# Shaping a minibinder against an antibiotic biosynthesis monooxygenase

The target is an antibiotic biosynthesis monooxygenase, or possibly one domain of it, from a Caulobacteraceae bacterium. Its binding site combines an exposed strand edge, a largely hydrophobic sheet surface and a helical flank bearing two arginines.

Target sequence: MAVGAVARFRCAPGAEDKVAEILTRLRGDVRKEPGNLVYDIYRSRADPSAIVVLERYRDREAVRTHAGAAYVQAFGEAVRPLLQSDIEVEILQGVGDE

The starting minibinder has 77 residues: SYDFSNPEEFVKSILEVIKSSPSAKTMEEEFAEFSEEEKEEFVRRMRKILEKPNLGVYGLVLIFDAFLQDVKEKFAQ

Backbone model:
Amino acid sequence: MAVGAVARFRCAPGAEDKVAEILTRLRGDVRKEPGNLVYDIYRSRADPSAIVVLERYRDREAVRTHAGAAYVQAFGEAVRPLLQSDIEVEILQGVGDE
Amino acid sequence: SYDFSNPEEFVKSILEVIKSSPSAKTMEEEFAEFSEEEKEEFVRRMRKILEKPNLGVYGLVLIFDAFLQDVKEKFAQ
């Protein structure tokens, strides 16, 4: 069963472009994971400090592989000082054939 | 950083770290509904993963949810 996630990054003032750059580099690695189906990065039009990532994984094993990857851990360390609050993650369950 | 003294306090310390995430309340509720055996299995998995380098909030939310569902499936048989 596919697993969806929405991750919201509330950037410190002036850090938005750098966070987007770091996420773009992460996306290059994530999209190579056999179980990653979607990793798309967006700027929020309602909140200029916010970057939102839409994610989809084939199954829970793919999520565990992603979360445990060294480059994901390195990403978390790199991005943390550029954020004004903790990363907010919502886990989503597919509807029907998702 | 995490309180390992008992299963409920250990999980509570993790939930405090991820409390800003929208899924945290549901995760807390799902863990609270676990039997004692389910709680022990969940805690065993979480302790093992947390022996490794720091996951951060992002990875921790993902792993917490995955382990909740894994335990539910294991004990559903």

Every structure here is modelled, and every gain, loss or tie in affinity is a computational estimate rather than a measurement. Each design adds mutations to the template, the best binder so far, and is compared with it. Mutated positions always belong to the binder.

## The fourth helix and the strand edge

The first design changes Y to I at position 58 and E to Y at position 73, both in the binder's fourth helix. Y58 lies against target A7, V72 and I87 and hydrogen bonds to E55 and H66, while E73 forms a salt bridge with target R60. Predicted affinity stays about the same, so the template stands. I58 contacts target F9, I87 and V89, and Y73 only grazes R60. Hydrophobic contact may offset the lost polar bonds.

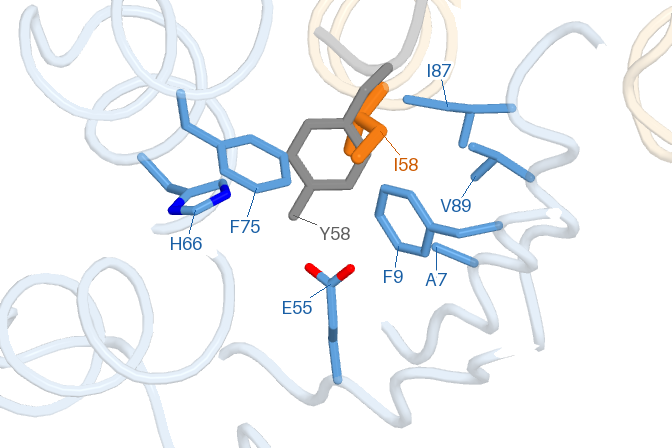
Y to I at position 58 near target E55, H66, I87 and V89, with the old side chain gray, the new one orange and target residues blue. These views use one predicted model apiece and draw its polar contacts as dashes; only those that persist from model to model count as bonds in the text.

Next come S to R at position 21 and L to A at position 62. S21, in a loop, rests on target E88 and V89 and hydrogen bonds to the V89 backbone; L62, in the fourth helix, covers target V63 and A67. This binder is predicted to bind far more weakly than the template. The model cannot place it reliably, so contacts offer no explanation.

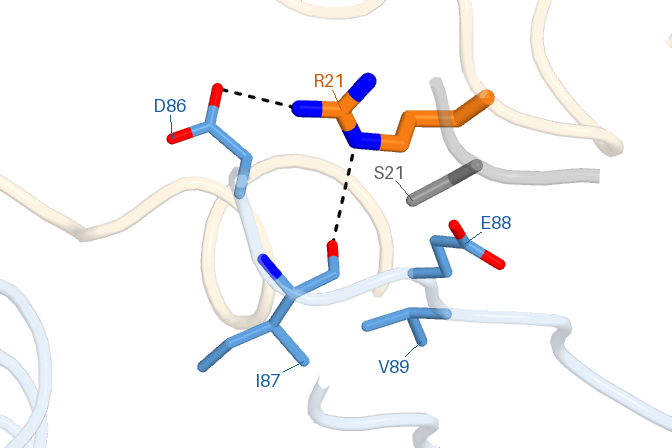
S to R at position 21, beside target E88 and V89.

Another design pairs S to I at position 21, on that strand edge, with P to Q at position 53, a loop residue touching target Q73. It is expected to engage the target far less tightly. Q53 meets target G68, while I21 only brushes I87 and neighboring P22 loses its hold on the strand. Isoleucine lacks serine's hydroxyl, and its bulk may displace the loop.

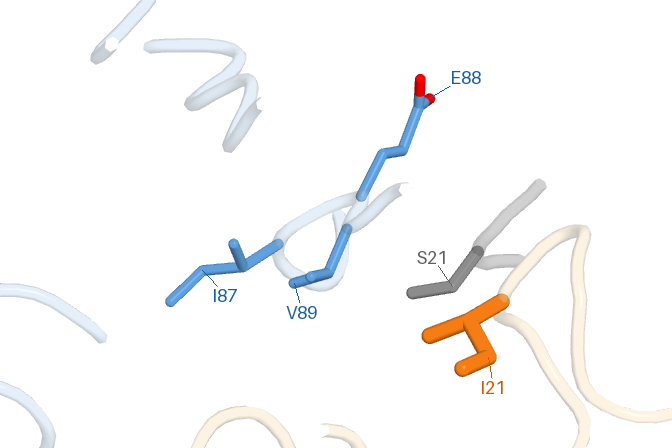
S to I at position 21, near target I87, E88 and V89.

Now the same serine changes, S to T at position 21, alongside L to V at position 55, a loop residue that skims target A67. The pair weakens predicted affinity. T21 keeps the hydrogen bond to target V89 but loses the snug fit, and V55 just reaches target Q73. Even one extra methyl group may crowd the strand edge.

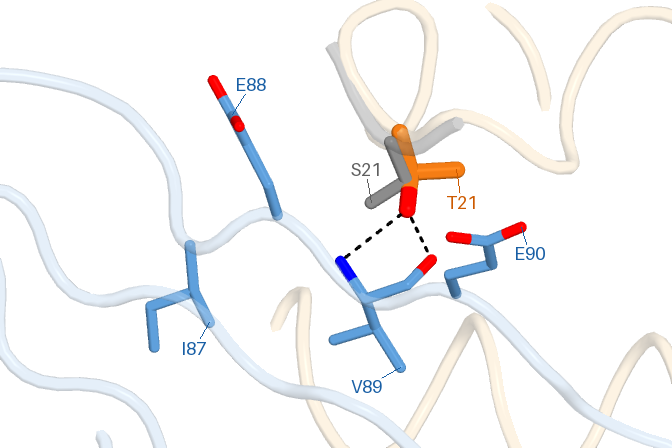
S to T at position 21, along target I87 to E90.

## The arginine pair and the sheet surface

The following design makes M to H at position 27 and D to N at position 70. M27, in the second helix, grazes target I91; D70, in the fourth, forms salt bridges with target R60 and R64. Modelled binding is much weaker than the template's. H27 remains peripheral, and N70 loses both bridges, so the missing negative charge is the likelier cause.

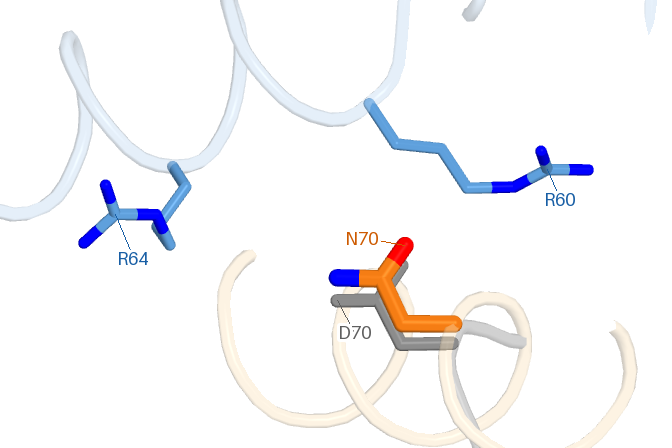
D to N at position 70, facing target R60 and R64.

Consider P to R at position 22 with D to N at position 65. The loop proline lies along target E88, V89 and E90, and D65, in the fourth helix, touches target I91. The resulting binder is predicted to hold on far less tightly. N65 keeps its contact, but R22 hardly reaches the strand and S21 loses its packing. Proline's rigidity may hold this loop in shape.

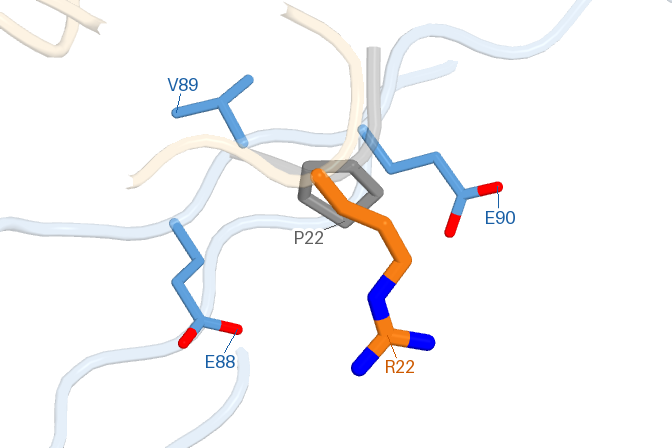
P to R at position 22, beside target E88, V89 and E90.

P to Q at position 53 returns, now with D to Y at position 65; the old residues touch target Q73 and I91, respectively. These mutations improve predicted affinity, and the design becomes the template. Q53 again meets target G68, while Y65 spans target V3, R60 and I91. An aromatic ring plausibly suits this greasy patch better than a carboxylate, though neither mutation is tested alone.

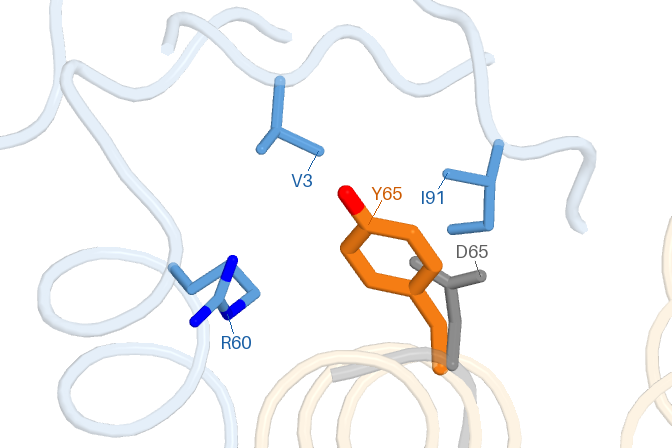
D to Y at position 65, among target V3, R60 and I91.

The next design combines Y to L at position 58 with V to Y at position 61. Y58 reaches toward target E55 and H66, and V61, a helical turn away, sits on target V89 and I91. This binder is computed to bind far more weakly. L58 contacts target F75 and I87. Y61 gains a hydrogen bond to the target's V89 backbone, but binder S23 loses its bond to I91, suggesting that the larger ring displaces it.

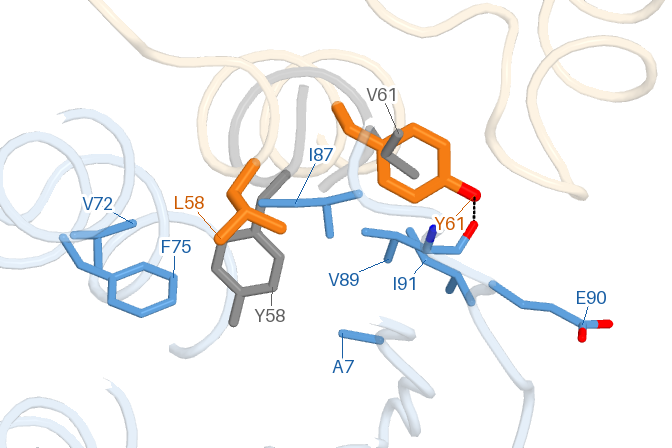
Y to L at position 58 and V to Y at position 61, near target F75, I87, V89 and I91.

Take P to N at position 22, on target E88 to E90, with L to Y at position 62, on target V63 and A67. Predicted engagement is far looser than the template's. Y62 reaches target A5, V63, H66, V89 and I91 and hydrogen bonds to E55, while N22 retains only E90. The ring's added contacts evidently fail to compensate for disturbing the loop, or are themselves a poor fit.

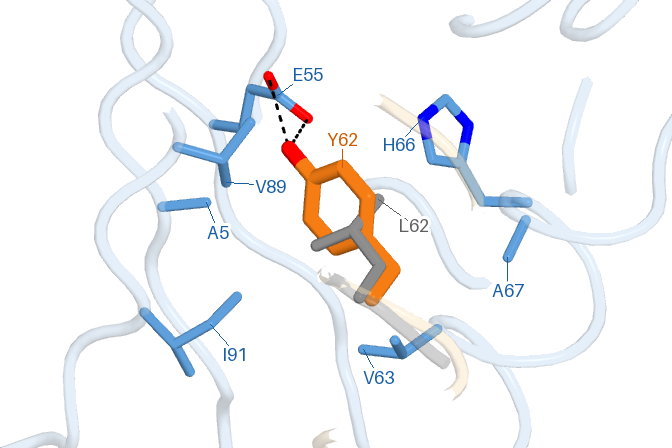
L to Y at position 62, among target A5, E55, V63, H66, V89 and I91.

Another pairing is V to N at position 17, where the first helix skims target D86, and P to I at position 22, on the strand edge. It lowers predicted affinity. N17 stays marginal, and I22 holds only target E90. A hydrophobic side chain apparently cannot stand in for proline's shape.

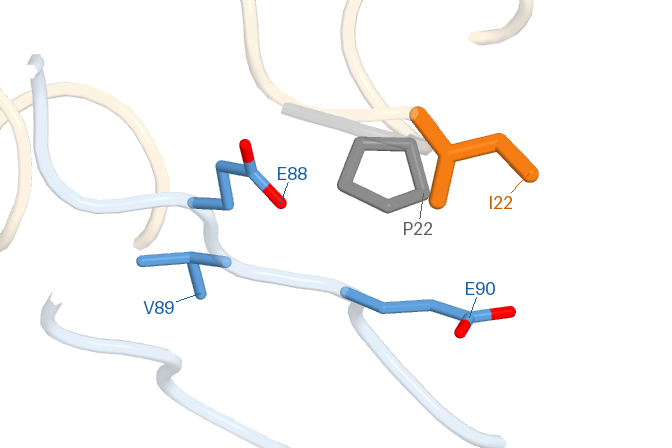
P to I at position 22, beside target E88, V89 and E90.

## The helical flank and its neighbors

This design changes I to L at position 63 and Y to Q at position 65. I63, in the fourth helix, contacts target R64 and A67, and Y65 covers target V3, R60 and I91. Binding is predicted to be much weaker than the template's. L63 keeps only R64 and Q65 only I91, so reduced surface coverage is a likely reason.

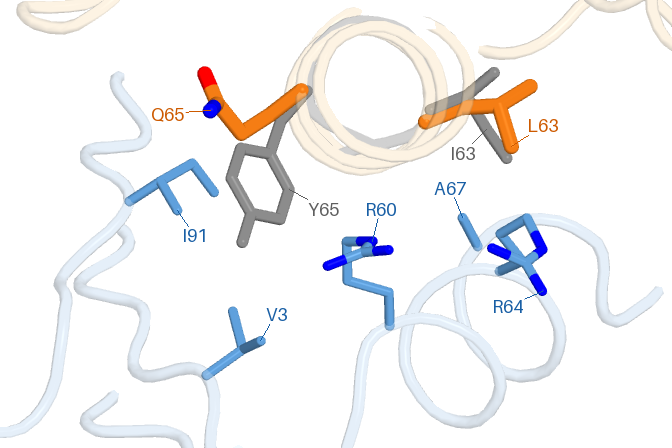
Y to Q at position 65 and I to L at position 63, near target V3, R60, R64, A67 and I91.

Next are D to N at position 70 and E to D at position 73. Both old residues pair with target R60, and D70 also with R64. The binder is expected to engage less tightly. D73 preserves its salt bridge, whereas N70 merely brushes the arginines, again pointing to the charge at position 70.

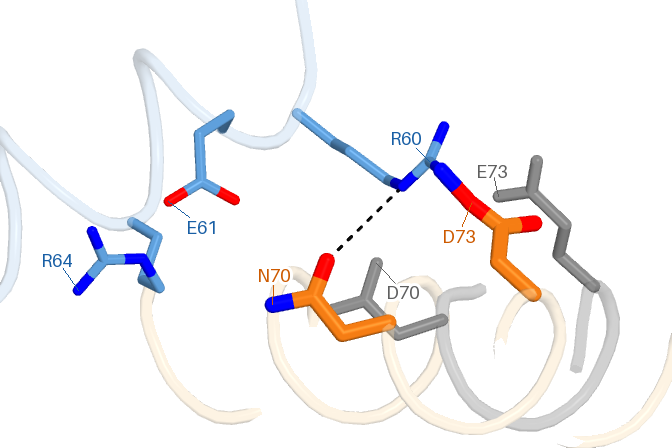
D to N at position 70 and E to D at position 73, near target R60, E61 and R64.

S to Y at position 23 now accompanies Y to V at position 58. S23, in the second helix, hydrogen bonds to the target's I91 backbone, and Y58 to target E55 and H66. Predicted affinity falls. V58 contacts target I87 and V89, much as isoleucine does, while Y23 loses I91 and only grazes V89. The ring at position 23 may be too large for the strand edge.

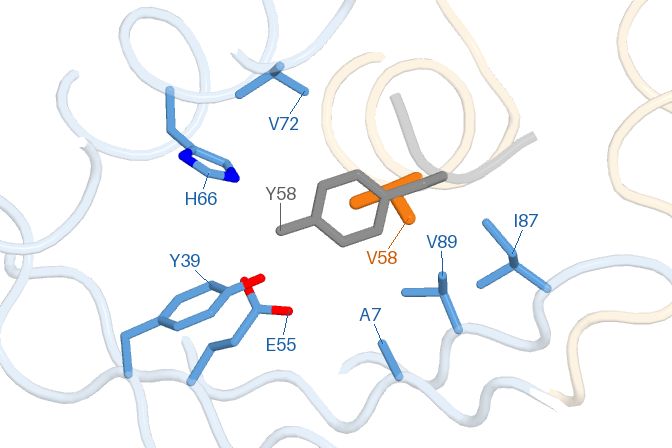
Y to V at position 58, near target E55, H66, I87 and V89.

The following design has Q to H at position 53, next to target G68, and Y to Q at position 58, by target E55 and H66. It is modelled to bind about as strongly as the template and is not adopted. H53 keeps G68, and Q58 hydrogen bonds to E55 and touches target V89. The ring at position 58 seems replaceable.

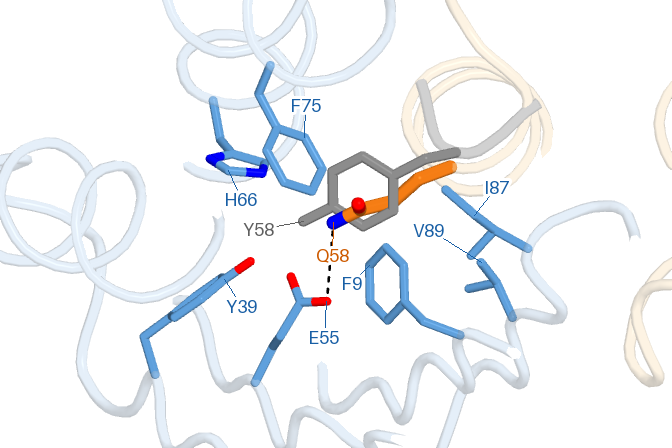
Y to Q at position 58, near target E55, H66 and V89.

Now come V to K at position 17, which skims target D86, and I to F at position 63, which touches target R64 and A67. This binder is predicted to engage more tightly and becomes the template. F63 extends the contact to target G68, where the absence of a side chain may leave room for a flat ring. K17 still only skims D86, although its positive charge could contribute.

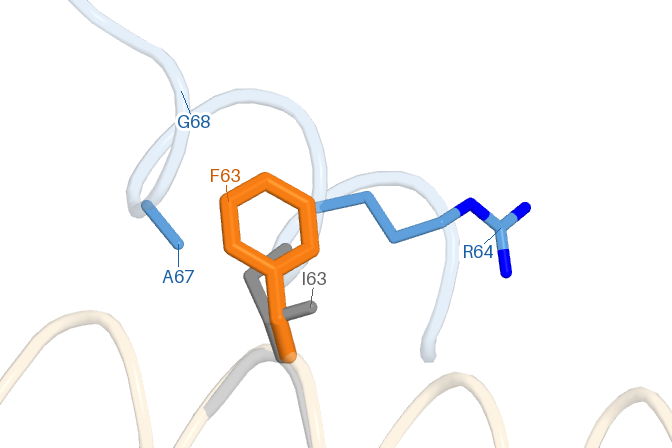
I to F at position 63, against target R64, A67 and G68.

## The rim and the helical contact face

The next mutations are S to N at position 20, a loop residue lightly touching target D86 to E88, and E to A at position 33, in the second helix with no lasting target contact. They leave predicted affinity essentially unchanged and are not kept. N20 grazes target E88 and A33 stays clear, so neither position appears to bear much load.

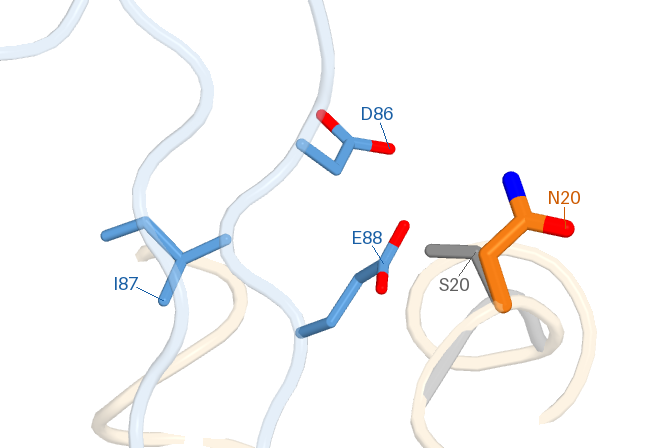
S to N at position 20, near target D86, I87 and E88.

Another design brings R to K at position 45, in the third helix with no persistent target contact, and A to V at position 66, in the fourth helix against target R64. It is computed to bind more strongly and becomes the template. K45 stays off the interface, while V66 fits against target R60, V63 and R64. Valine probably fills space beside the arginines' hydrocarbon stems, even as neighboring binder residues give up some contact with them.

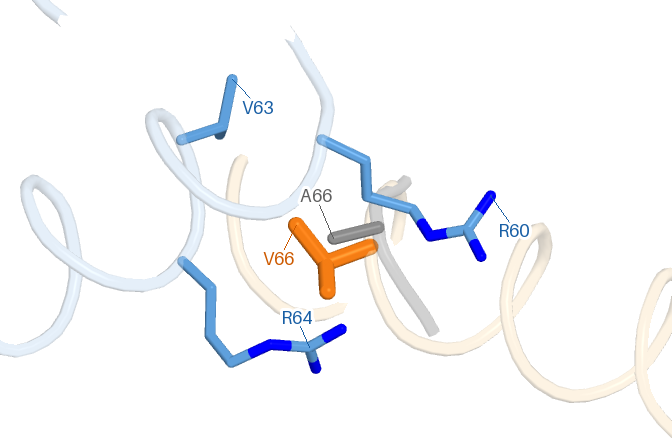
A to V at position 66, among target R60, V63 and R64.

Then L to V at position 62 joins V to A at position 66. L62 covers target V63 and A67, and V66 covers target R60, V63 and R64. Predicted engagement is looser than the template's. V62 keeps both partners, but A66 retains only R60. Two smaller side chains likely leave this face underfilled.

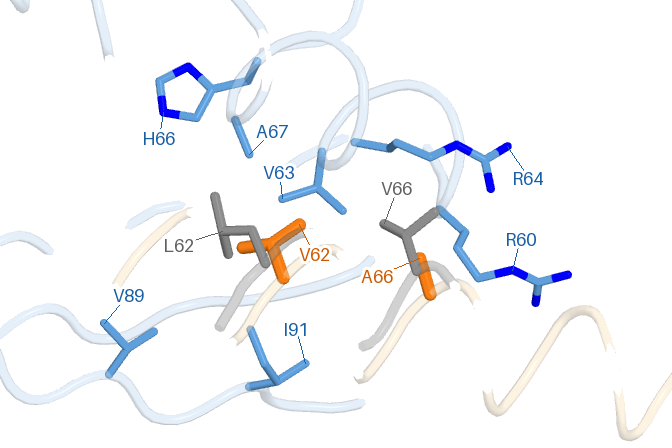
L to V at position 62 and V to A at position 66, near target R60, V63, R64 and A67.

Consider also S to A at position 23 with Y to S at position 58, replacing residues that hydrogen bond to the target's I91 backbone and to its E55 and H66, respectively. Predicted affinity is about the same, and the template stands. S58 scarcely touches target V89, while A23 rests on I91 and forms a backbone-to-backbone hydrogen bond with V89. A close fit at the strand edge may matter more than the tyrosine's many contacts.

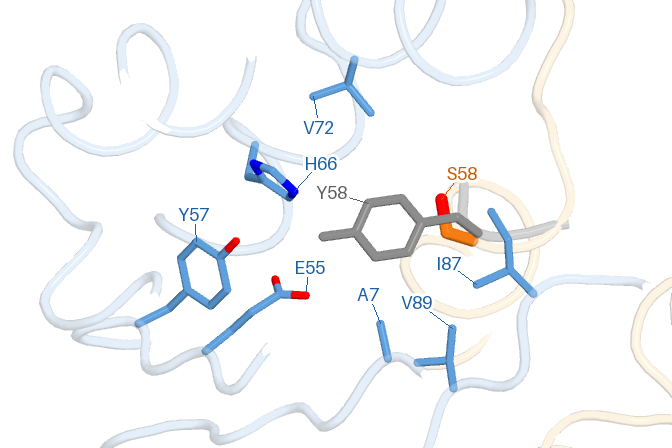
Y to S at position 58, near target E55, H66 and V89.

## What the target favors

The best design carries K17, K45, Q53, F63, Y65 and V66. It has a confidently modelled interface and is predicted to bind far more strongly than the starting binder.

Its sequence is: SYDFSNPEEFVKSILEKIKSSPSAKTMEEEFAEFSEEEKEEFVRKMRKILEKQNLGVYGLVLFFYVFLQDVKEKFAQ

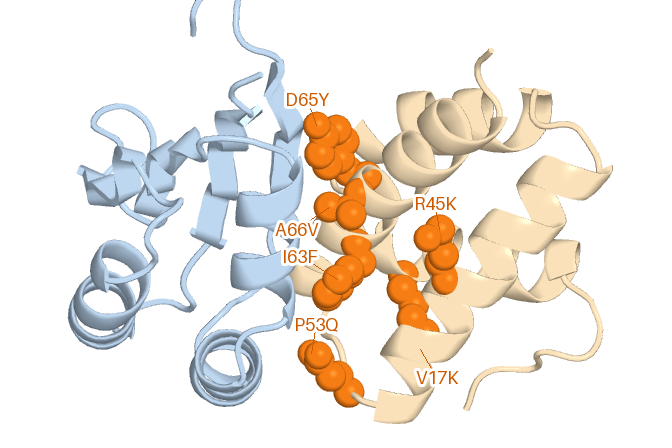
The final complex, with the target pale blue, the binder pale orange and side chains that differ from the start shown as orange spheres.

Because mutations come in pairs, individual roles remain inferences. Along the target's E88 to I91 strand, the predictions favor a compact binder segment that can hydrogen bond to the backbone: serine at 21, proline at 22, and serine or alanine at 23. Bulkier residues there fare poorly.

On the fourth helix, they favor medium-sized hydrophobic residues at 61, 62 and 66 (valine, leucine and valine), with aromatic rings at 63, over target A67 and G68, and at 65, over target V3 and I91. Aspartate at 70 supplies the charge for target R60 and R64. Position 58 appears tolerant despite its extensive contacts, and the acid at 73 seems less important than the one at 70.

The predictions argue against neutralizing position 70, putting tyrosine at 61 or 62, shrinking 62 or 66, and placing small polar residues at 65.